Recognition of the flagellar chaperone FliS by a nanobody

The starting design was a 125-residue nanobody set against a helical surface of FliS, a bacterial flagellar secretion chaperone. Both chains are numbered sequentially, without an antibody numbering scheme.

FliS: MSIKNQKYKKNLNDQLLGTEDPKIIIYELLNGLNNKLGDTLLCIEKGKNDDAKKNALKAQNIAFALRKALDHKDGGDVAKNLDYLYAHIHVATDKFIKNDSDKLLNSALLVSSEIFSGWKGLVNKIA

Starting nanobody: DVQLVESGGGLVQPGGSLRLSCAASGRTFSLFIMGWFRQAPGKAREFVVAINRSGNTVDAVSLEGRFTISRDNAKNTVYLQINSLRPEDTAVYYCASSVRADIDGGPNEDSYHYWGQGTLVTVSS

The two are predicted to dock like this:
Amino acid sequence: MSIKNQKYKKNLNDQLLGTEDPKIIIYELLNGLNNKLGDTLLCIEKGKNDDAKKNALKAQNIAFALRKALDHKDGGDVAKNLDYLYAHIHVATDKFIKNDSDKLLNSALLVSSEIFSGWKGLVNKIA
Amino acid sequence: DVQLVESGGGLVQPGGSLRLSCAASGRTFSLFIMGWFRQAPGKAREFVVAINRSGNTVDAVSLEGRFTISRDNAKNTVYLQINSLRPEDTAVYYCASSVRADIDGGPNEDSYHYWGQGTLVTVSS
């Protein structure tokens, strides 16, 4: 097993009803995060500002759950770096929700997609 | 807003090769999956191949690897190299793009949010 597979701890399972393998749960959260950030941008393009903020809030909540699941004790620099990236996503969504600024949403989506791609690669190697 | 413009279609002989291009403009940094679909006369549109920003691909197995996708993120352009052309490859080829990250969703037409107008490839018998 790669040392990277230990960067999320079991605490997340207590937050999710009907939970299974934590690696799959994190996969689904990361996929959901990317989808909600993408939906936010699509809604902005269509002029549907209220729907965009609803989706941005969902993305923010997912990023918060991912941060809470980080294992800083055993995850070292990887956990610290992920926490920093999730904090960026939180800031980007928060500025949009509170201040109508979408300037950071594109980088948030890019960051989210890179984290998801990395995690998917790890899950596929383990399977 | 995003616009996708295909080019490079035309008339080719069986056994030949053709390279299609799809130029993206607008909000291109959000286009994580780029894909090619095709629609032969009288048939449903079908998936050909897709690529994500990192270069990972998914291909339609029935096309026997004759279709190769590549992308140049600096030029916001995706390419389709078609080799060993057959009359059955005659179709309108569509470029599409998605804000989704999961490349395994690439074969699903409903995953795509932007579509080009298509370019016609005709393979003479």

All structures were computed, and every outcome is a prediction from a modeled interface rather than a measurement.

The nanobody's CDR3 supplied most of the contacts. Its V99 and A101 lay against the helices, R100 paired with target D39, D102 and D104 paired with target K120, and H113 and Y114 rested on target L42. In CDR1, F29 and F32 covered a strip running from target N106 to S113. Each mutant was made from, and compared with, the best design so far, called the template.

The first mutant was F29->D/S54->Y. Binder F29 lay against target N106, while S54, in CDR2, grazed target E114. The variant was predicted to bind far worse, and no reliable pose emerged. Loss of the aromatic ring at 29 or crowding by the new one at 54 could have been responsible.

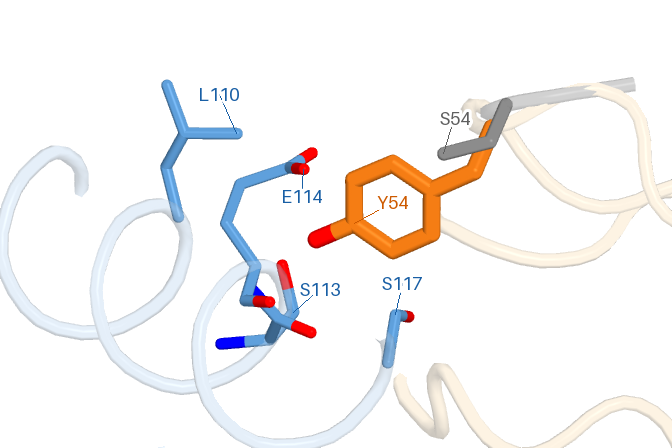
S54->Y overlaid on the template pose near target L110, S113, E114 and S117, with the old side chain gray, the new one orange and target residues blue. The close-ups each come from a single predicted structure, whose polar contacts are dashed; some don't hold up in repeat predictions, and the text doesn't count them.

In F32->L/H113->N, the CDR1 phenylalanine had covered target L109, L110 and S113, and the CDR3 histidine had leaned on target L42. The mutation greatly boosted predicted affinity, and this mutant became the template. Binder L32 kept target L109 and S113, and binder N113 still met target L42, although binder Y114 no longer did. Smaller side chains may have let the surfaces settle together more easily, but neither substitution could be credited alone.

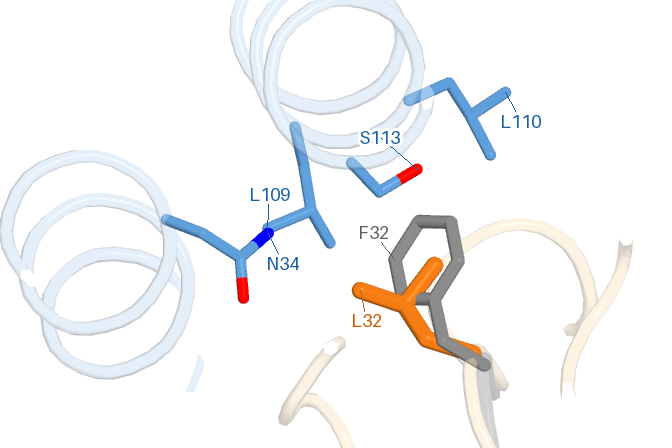
F32->L beside target N34, L109, L110 and S113.

F29->D/S54->Y was then made on this template, where F29 still met target N106 and S54 now lay at the edge of target S117. The pair left the nanobody a far weaker predicted binder, again without a dependable pose. Whatever disfavored it had evidently survived the changes at binder positions 32 and 113.

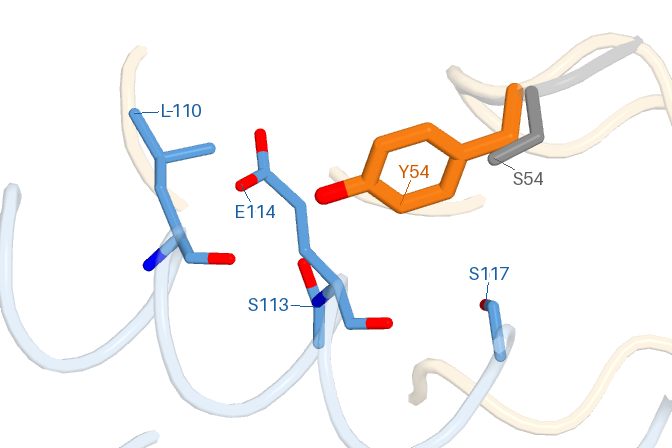
S54->Y overlaid on the template pose near target L110, S113, E114 and S117.

F29->Y/N113->G altered the binder's contacts with target N106 and L42, respectively. This variant was expected to fall far short of the template, and its placement was uncertain. Tyrosine added only a hydroxyl, whereas glycine removed a whole side chain and could loosen the base of CDR3. The latter seemed the more disruptive change, though the two were not separated.

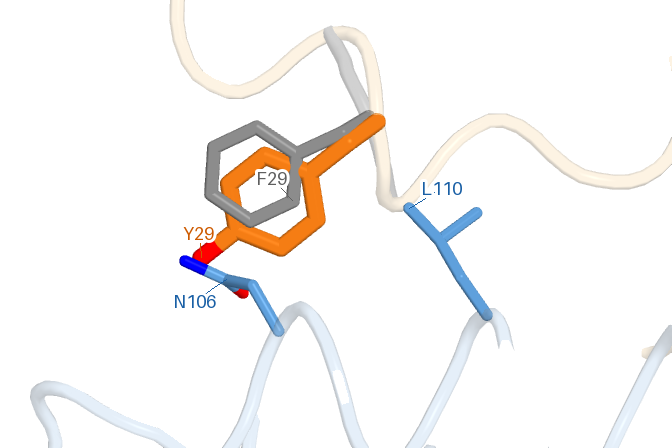
F29->Y overlaid on the template pose near target N106 and L110.

F29->D/S30->I changed neighbors in CDR1, where F29 rested on target N106 and S30 only brushed target L109. The variant was predicted to bind better and became the template. D29 hydrogen-bonded to target N106 while still lying against it, and I30 covered both N106 and L109. The arrangement plausibly matched a polar group to the target's amide and a hydrocarbon to its leucine. Since aspartate was acceptable here, suspicion for the earlier losses shifted toward S54->Y, unless I30 was compensating for it.

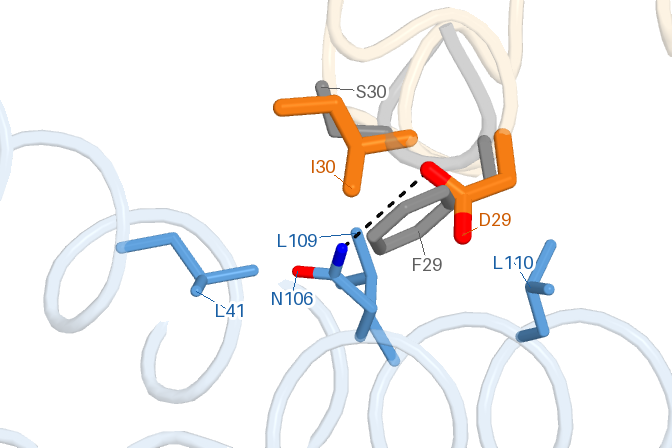
F29->D/S30->I among target L41, N106, L109 and L110.

R100->Y/I103->R moved an arginine along CDR3. Binder R100 had lain along target N35, hydrogen-bonded to its backbone and formed a salt bridge with target D39; I103 had scarcely reached target K120. The mutation severely compromised predicted affinity and gave no trustworthy pose. Tyrosine could not replace the salt bridge, and the new arginine may have been repelled by the target's lysine.

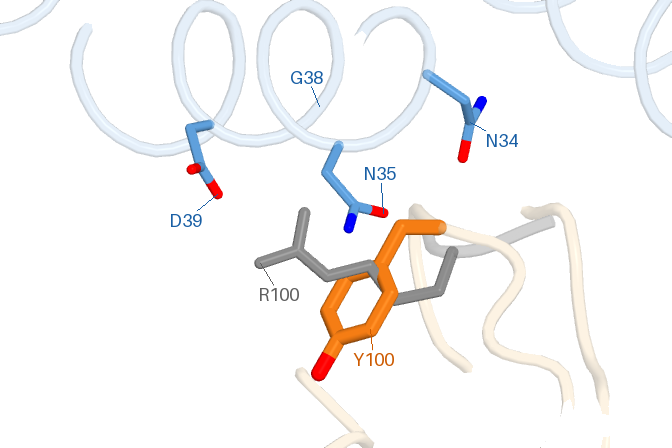
R100->Y overlaid on the template pose near target N34, N35, G38 and D39.

V99->T/R100->Y combined the same arginine replacement with a change to the valine that sat on target G38 and L42. It left the nanobody a much weaker predicted binder, with no settled orientation. The shared loss of R100 suggested that its charge and reach mattered. Threonine, although shaped like valine, also brought a hydroxyl to a nonpolar patch.

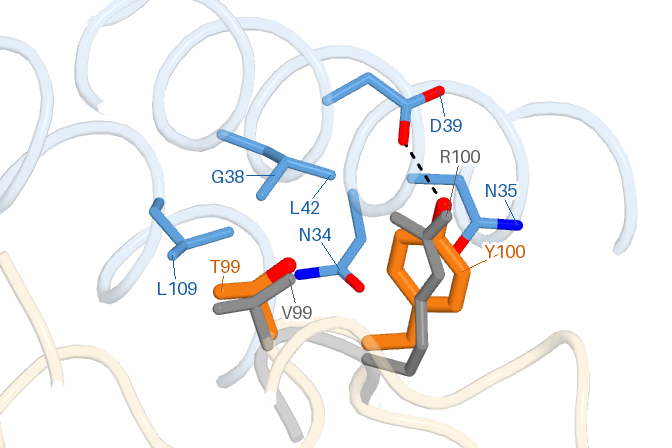
V99->T/R100->Y near target N34, N35, G38, D39, L42 and L109.

D104->Y/Y114->N replaced the binder aspartate paired with target K120 and the tyrosine that lay against and hydrogen-bonded to target E45. The variant was expected to fall well below the template. Y104 rested on K120 without a salt bridge, N114 made no steady contact, and binder R100 lost its packing against target N35. A new hydrogen bond from binder S54 to target S117 apparently could not offset weakened polar anchors at both ends of the site.

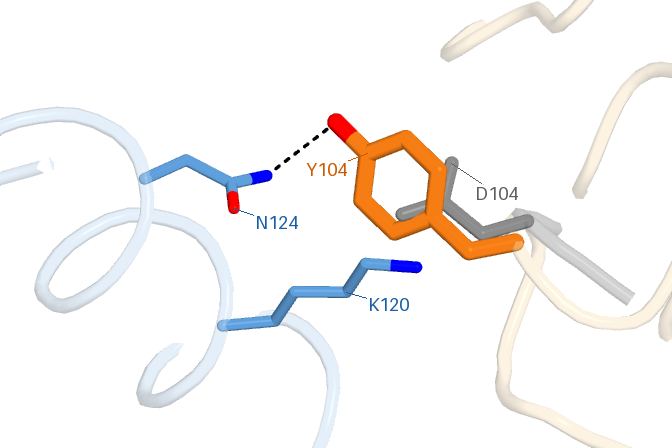
D104->Y beside target K120 and N124.

L32->T/V99->N targeted two aliphatic residues, the leucine on target L109 and S113 and the valine on target G38 and L42. The variant was predicted to bind far worse and could not be placed with confidence. Both replacements were polar, and burying such groups against target leucines would probably cost hydration without supplying hydrogen-bond partners.

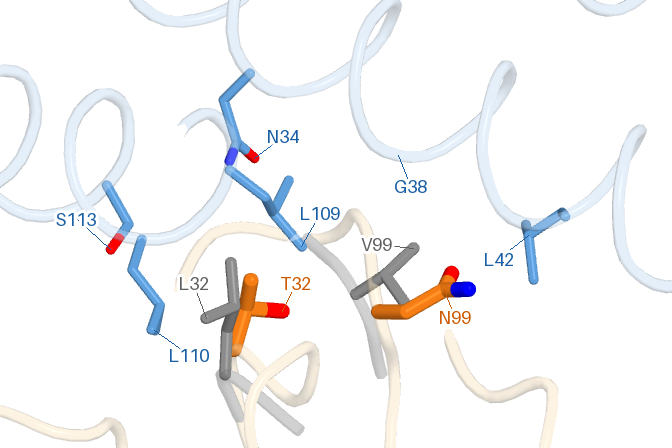
L32->T/V99->N overlaid on the template pose near target N34, G38, L42, L109, L110 and S113.

R27->Y/R100->K replaced two binder arginines. In this template R27, in CDR1, formed a salt bridge with target E45, while R100 held target N35 and D39. The mutation sharply compromised predicted affinity, leaving the pose unresolved. Lysine preserved the charge at 100 but lacked the broad guanidinium group that can serve several acceptors at once. The simultaneous loss of charge at 27 prevented a verdict on lysine alone.

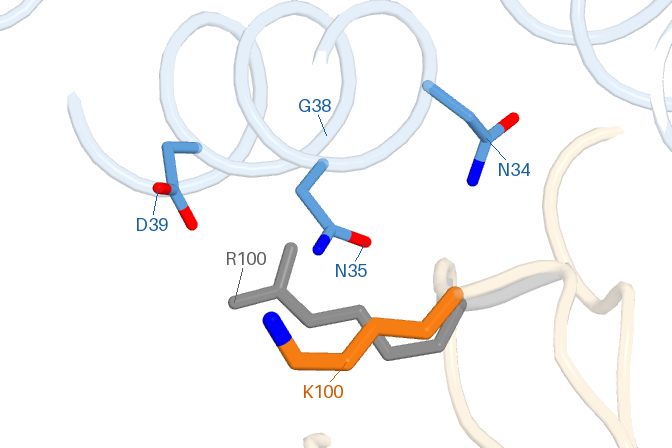
R100->K near target N34, N35, G38 and D39.

In D102->N/I103->L, the binder aspartate had hydrogen-bonded to target Y27, rested on F116 and paired with K120, which the isoleucine only skimmed. The pair made the nanobody a stronger predicted binder and was carried into the template. N102 retained Y27 and F116 and traded the salt bridge for a hydrogen bond to K120; L103 remained marginal. With binder D104 already balancing that lysine, a neutral amide may have been easier to bury beside the phenylalanine, although leucine could also have helped the loop's shape.

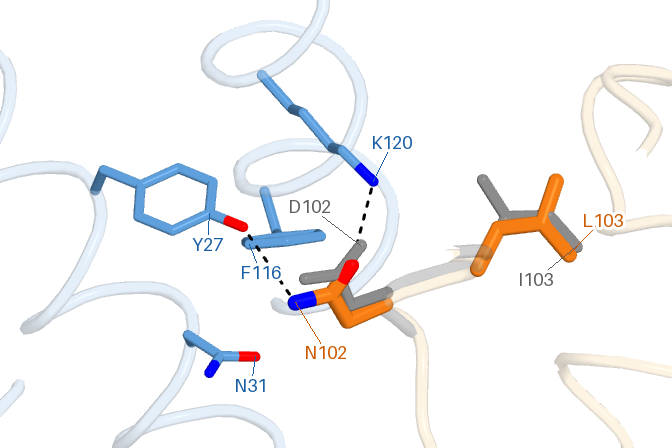
D102->N/I103->L among target Y27, N31, F116 and K120.

N52->F/L103->I involved two peripheral binder residues, N52 of CDR2 just reaching target S117 and L103 just reaching target K120. The variant was expected to trail the template by a wide margin, and no convincing pose was found. Isoleucine had occupied 103 in every earlier template, so the bulky phenylalanine was the likelier cause.

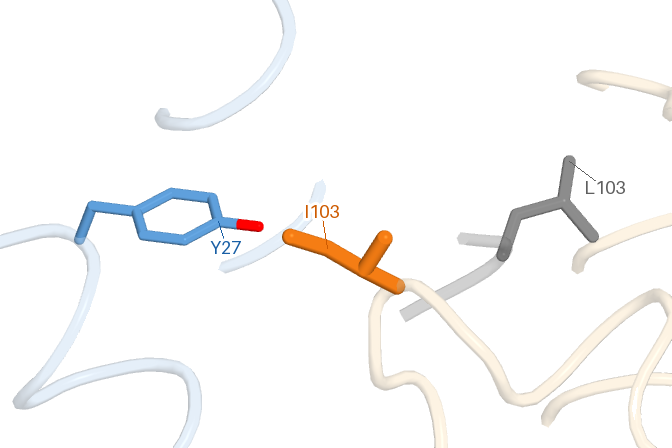
L103->I overlaid on the template pose near target Y27.

N52->Q/Y114->K lengthened the asparagine near target S117 and replaced the tyrosine bonded to target E45. The variant was predicted to bind far worse, with no reliable placement. A lysine might in principle have paired with the glutamate, but it lacked the rigid ring that lay against it. Position 52 may also have had little tolerance for a longer side chain.

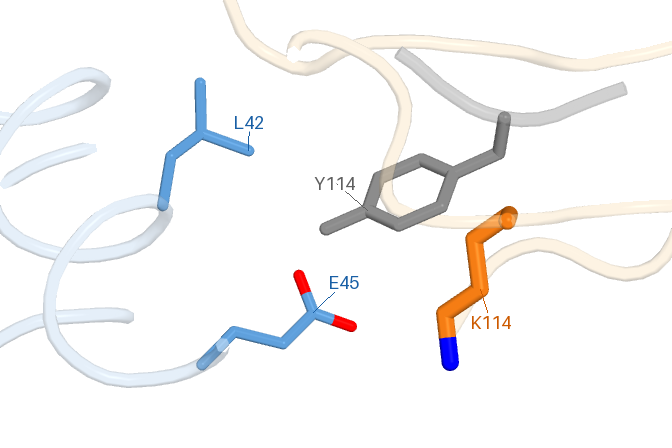
Y114->K near target L42 and E45.

V99->I/Y114->K joined that lysine substitution to an enlargement of the valine on target G38 and L42. The mutation cut predicted affinity heavily, and the pose was again doubtful. The recurrence pointed toward a need for binder Y114, although isoleucine's extra carbon might also have crowded the close approach to the target's glycine.

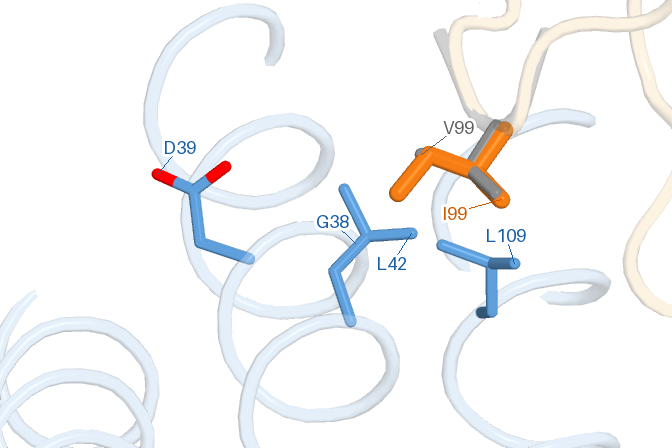
V99->I overlaid on the template pose near target G38, D39, L42 and L109.

D29->G/L32->D changed the CDR1 residues lying on target N106 and on target L109 and S113, respectively. It left the nanobody a far weaker predicted binder that lacked a credible pose. Glycine offered no side chain to N106, and aspartate brought a charge toward L109. As with threonine earlier, the result was consistent with a preference for hydrocarbon at binder position 32.

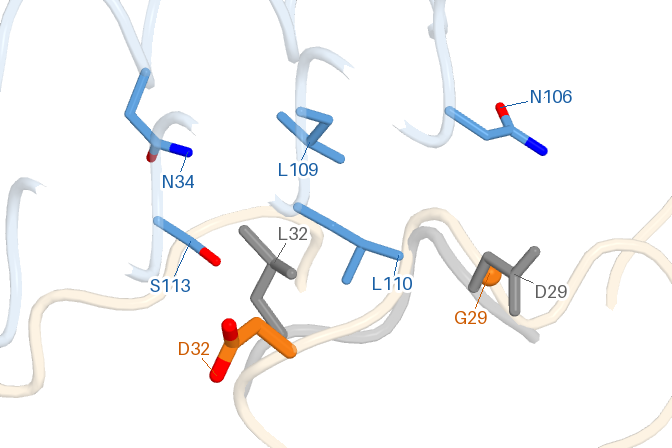
D29->G/L32->D overlaid on the template pose near target N34, N106, L109, L110 and S113.

S54->G/N56->I lay in CDR2, where the serine only grazed target S117 and the asparagine had no lasting contact. The variant was expected to roughly equal the template, which was retained. Neither new residue engaged the target steadily. Position 54 thus seemed able to lose its side chain, even though both mutants with tyrosine there had fared badly.

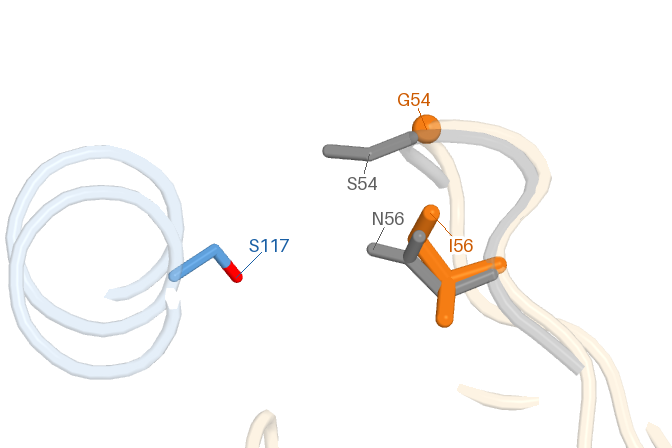
S54->G/N56->I near target S117.

R53->M/D104->E replaced a CDR2 arginine resting on target L110 and lengthened the acid paired with target K120. The variant was predicted to bind worse. E104 kept the salt bridge, lay along K120 and gained a hydrogen bond to target Y27, but binder N102 lost its bond to K120 and M53 made no steady contact. The longer acid may have disturbed its neighbor's bonding, or the uncovering of L110 may have outweighed the gains.

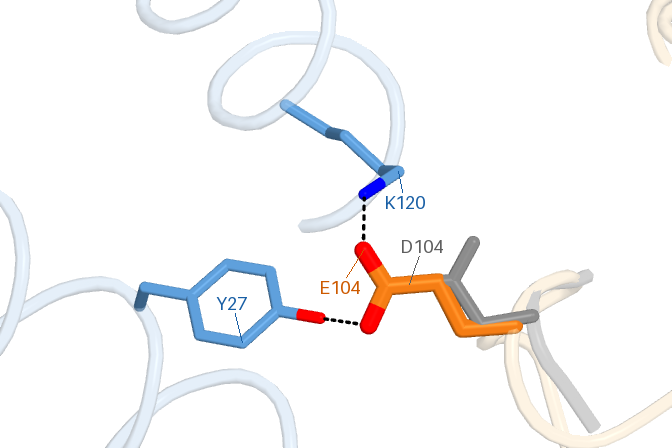
D104->E beside target Y27 and K120.

In I30->N/A101->Y, the binder isoleucine had covered target N106 and L109. The alanine had nestled against target N34, S113 and F116, with a backbone hydrogen bond to N34. The mutation drastically compromised predicted affinity and yielded no dependable pose. Tyrosine was probably too large for the alanine's niche, while asparagine gave up the nonpolar cover on L109.

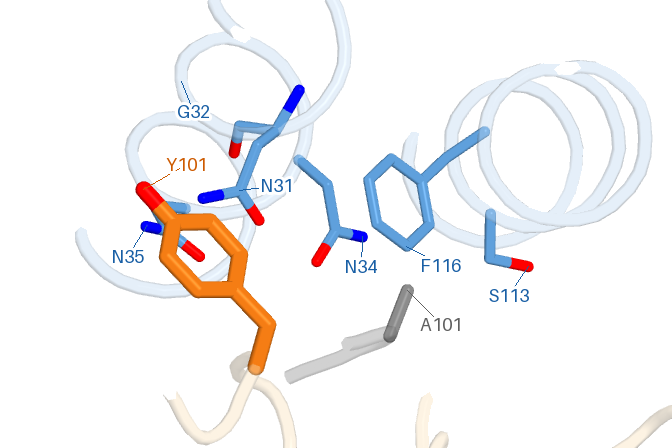
A101->Y overlaid on the template pose near target N31, G32, N34, N35, S113 and F116.

The best design overall carried F29->D/S30->I/F32->L/D102->N/I103->L/H113->N. It had a confidently modeled interface and was predicted to bind far better than the starting nanobody.

Final nanobody: DVQLVESGGGLVQPGGSLRLSCAASGRTDILLIMGWFRQAPGKAREFVVAINRSGNTVDAVSLEGRFTISRDNAKNTVYLQINSLRPEDTAVYYCASSVRANLDGGPNEDSYNYWGQGTLVTVSS

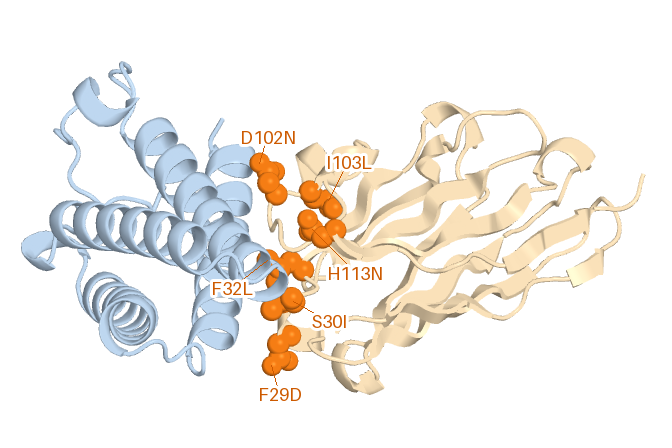
The final complex, with FliS pale blue, the nanobody pale orange and side chains that differ from the start shown as orange spheres.

Because substitutions came in pairs, the preferences at single positions remained inferences. On this face of FliS, the predictions favored a closely fitted CDR3: valine at binder 99 over target G38 and L42, arginine at 100 reaching target N35 and D39, and a small residue at 101 against target N34 and F116. Target Y27 and K120 were best served by a neutral amide at binder 102 with a short acid at 104. At the other end, asparagine at binder 113 suited target L42, and tyrosine at 114 suited target E45. In CDR1, the predictions favored aliphatic side chains at 30 and 32 around target L109, with aspartate at 29 beside target N106, while R53 of CDR2 covered target L110. They disfavored polar groups at binder 30, 32 and 99, added bulk at 52, 54 and 101, glycine at 29 and 113, and replacement of R100 or Y114, even by residues whose charge appeared to suit the target.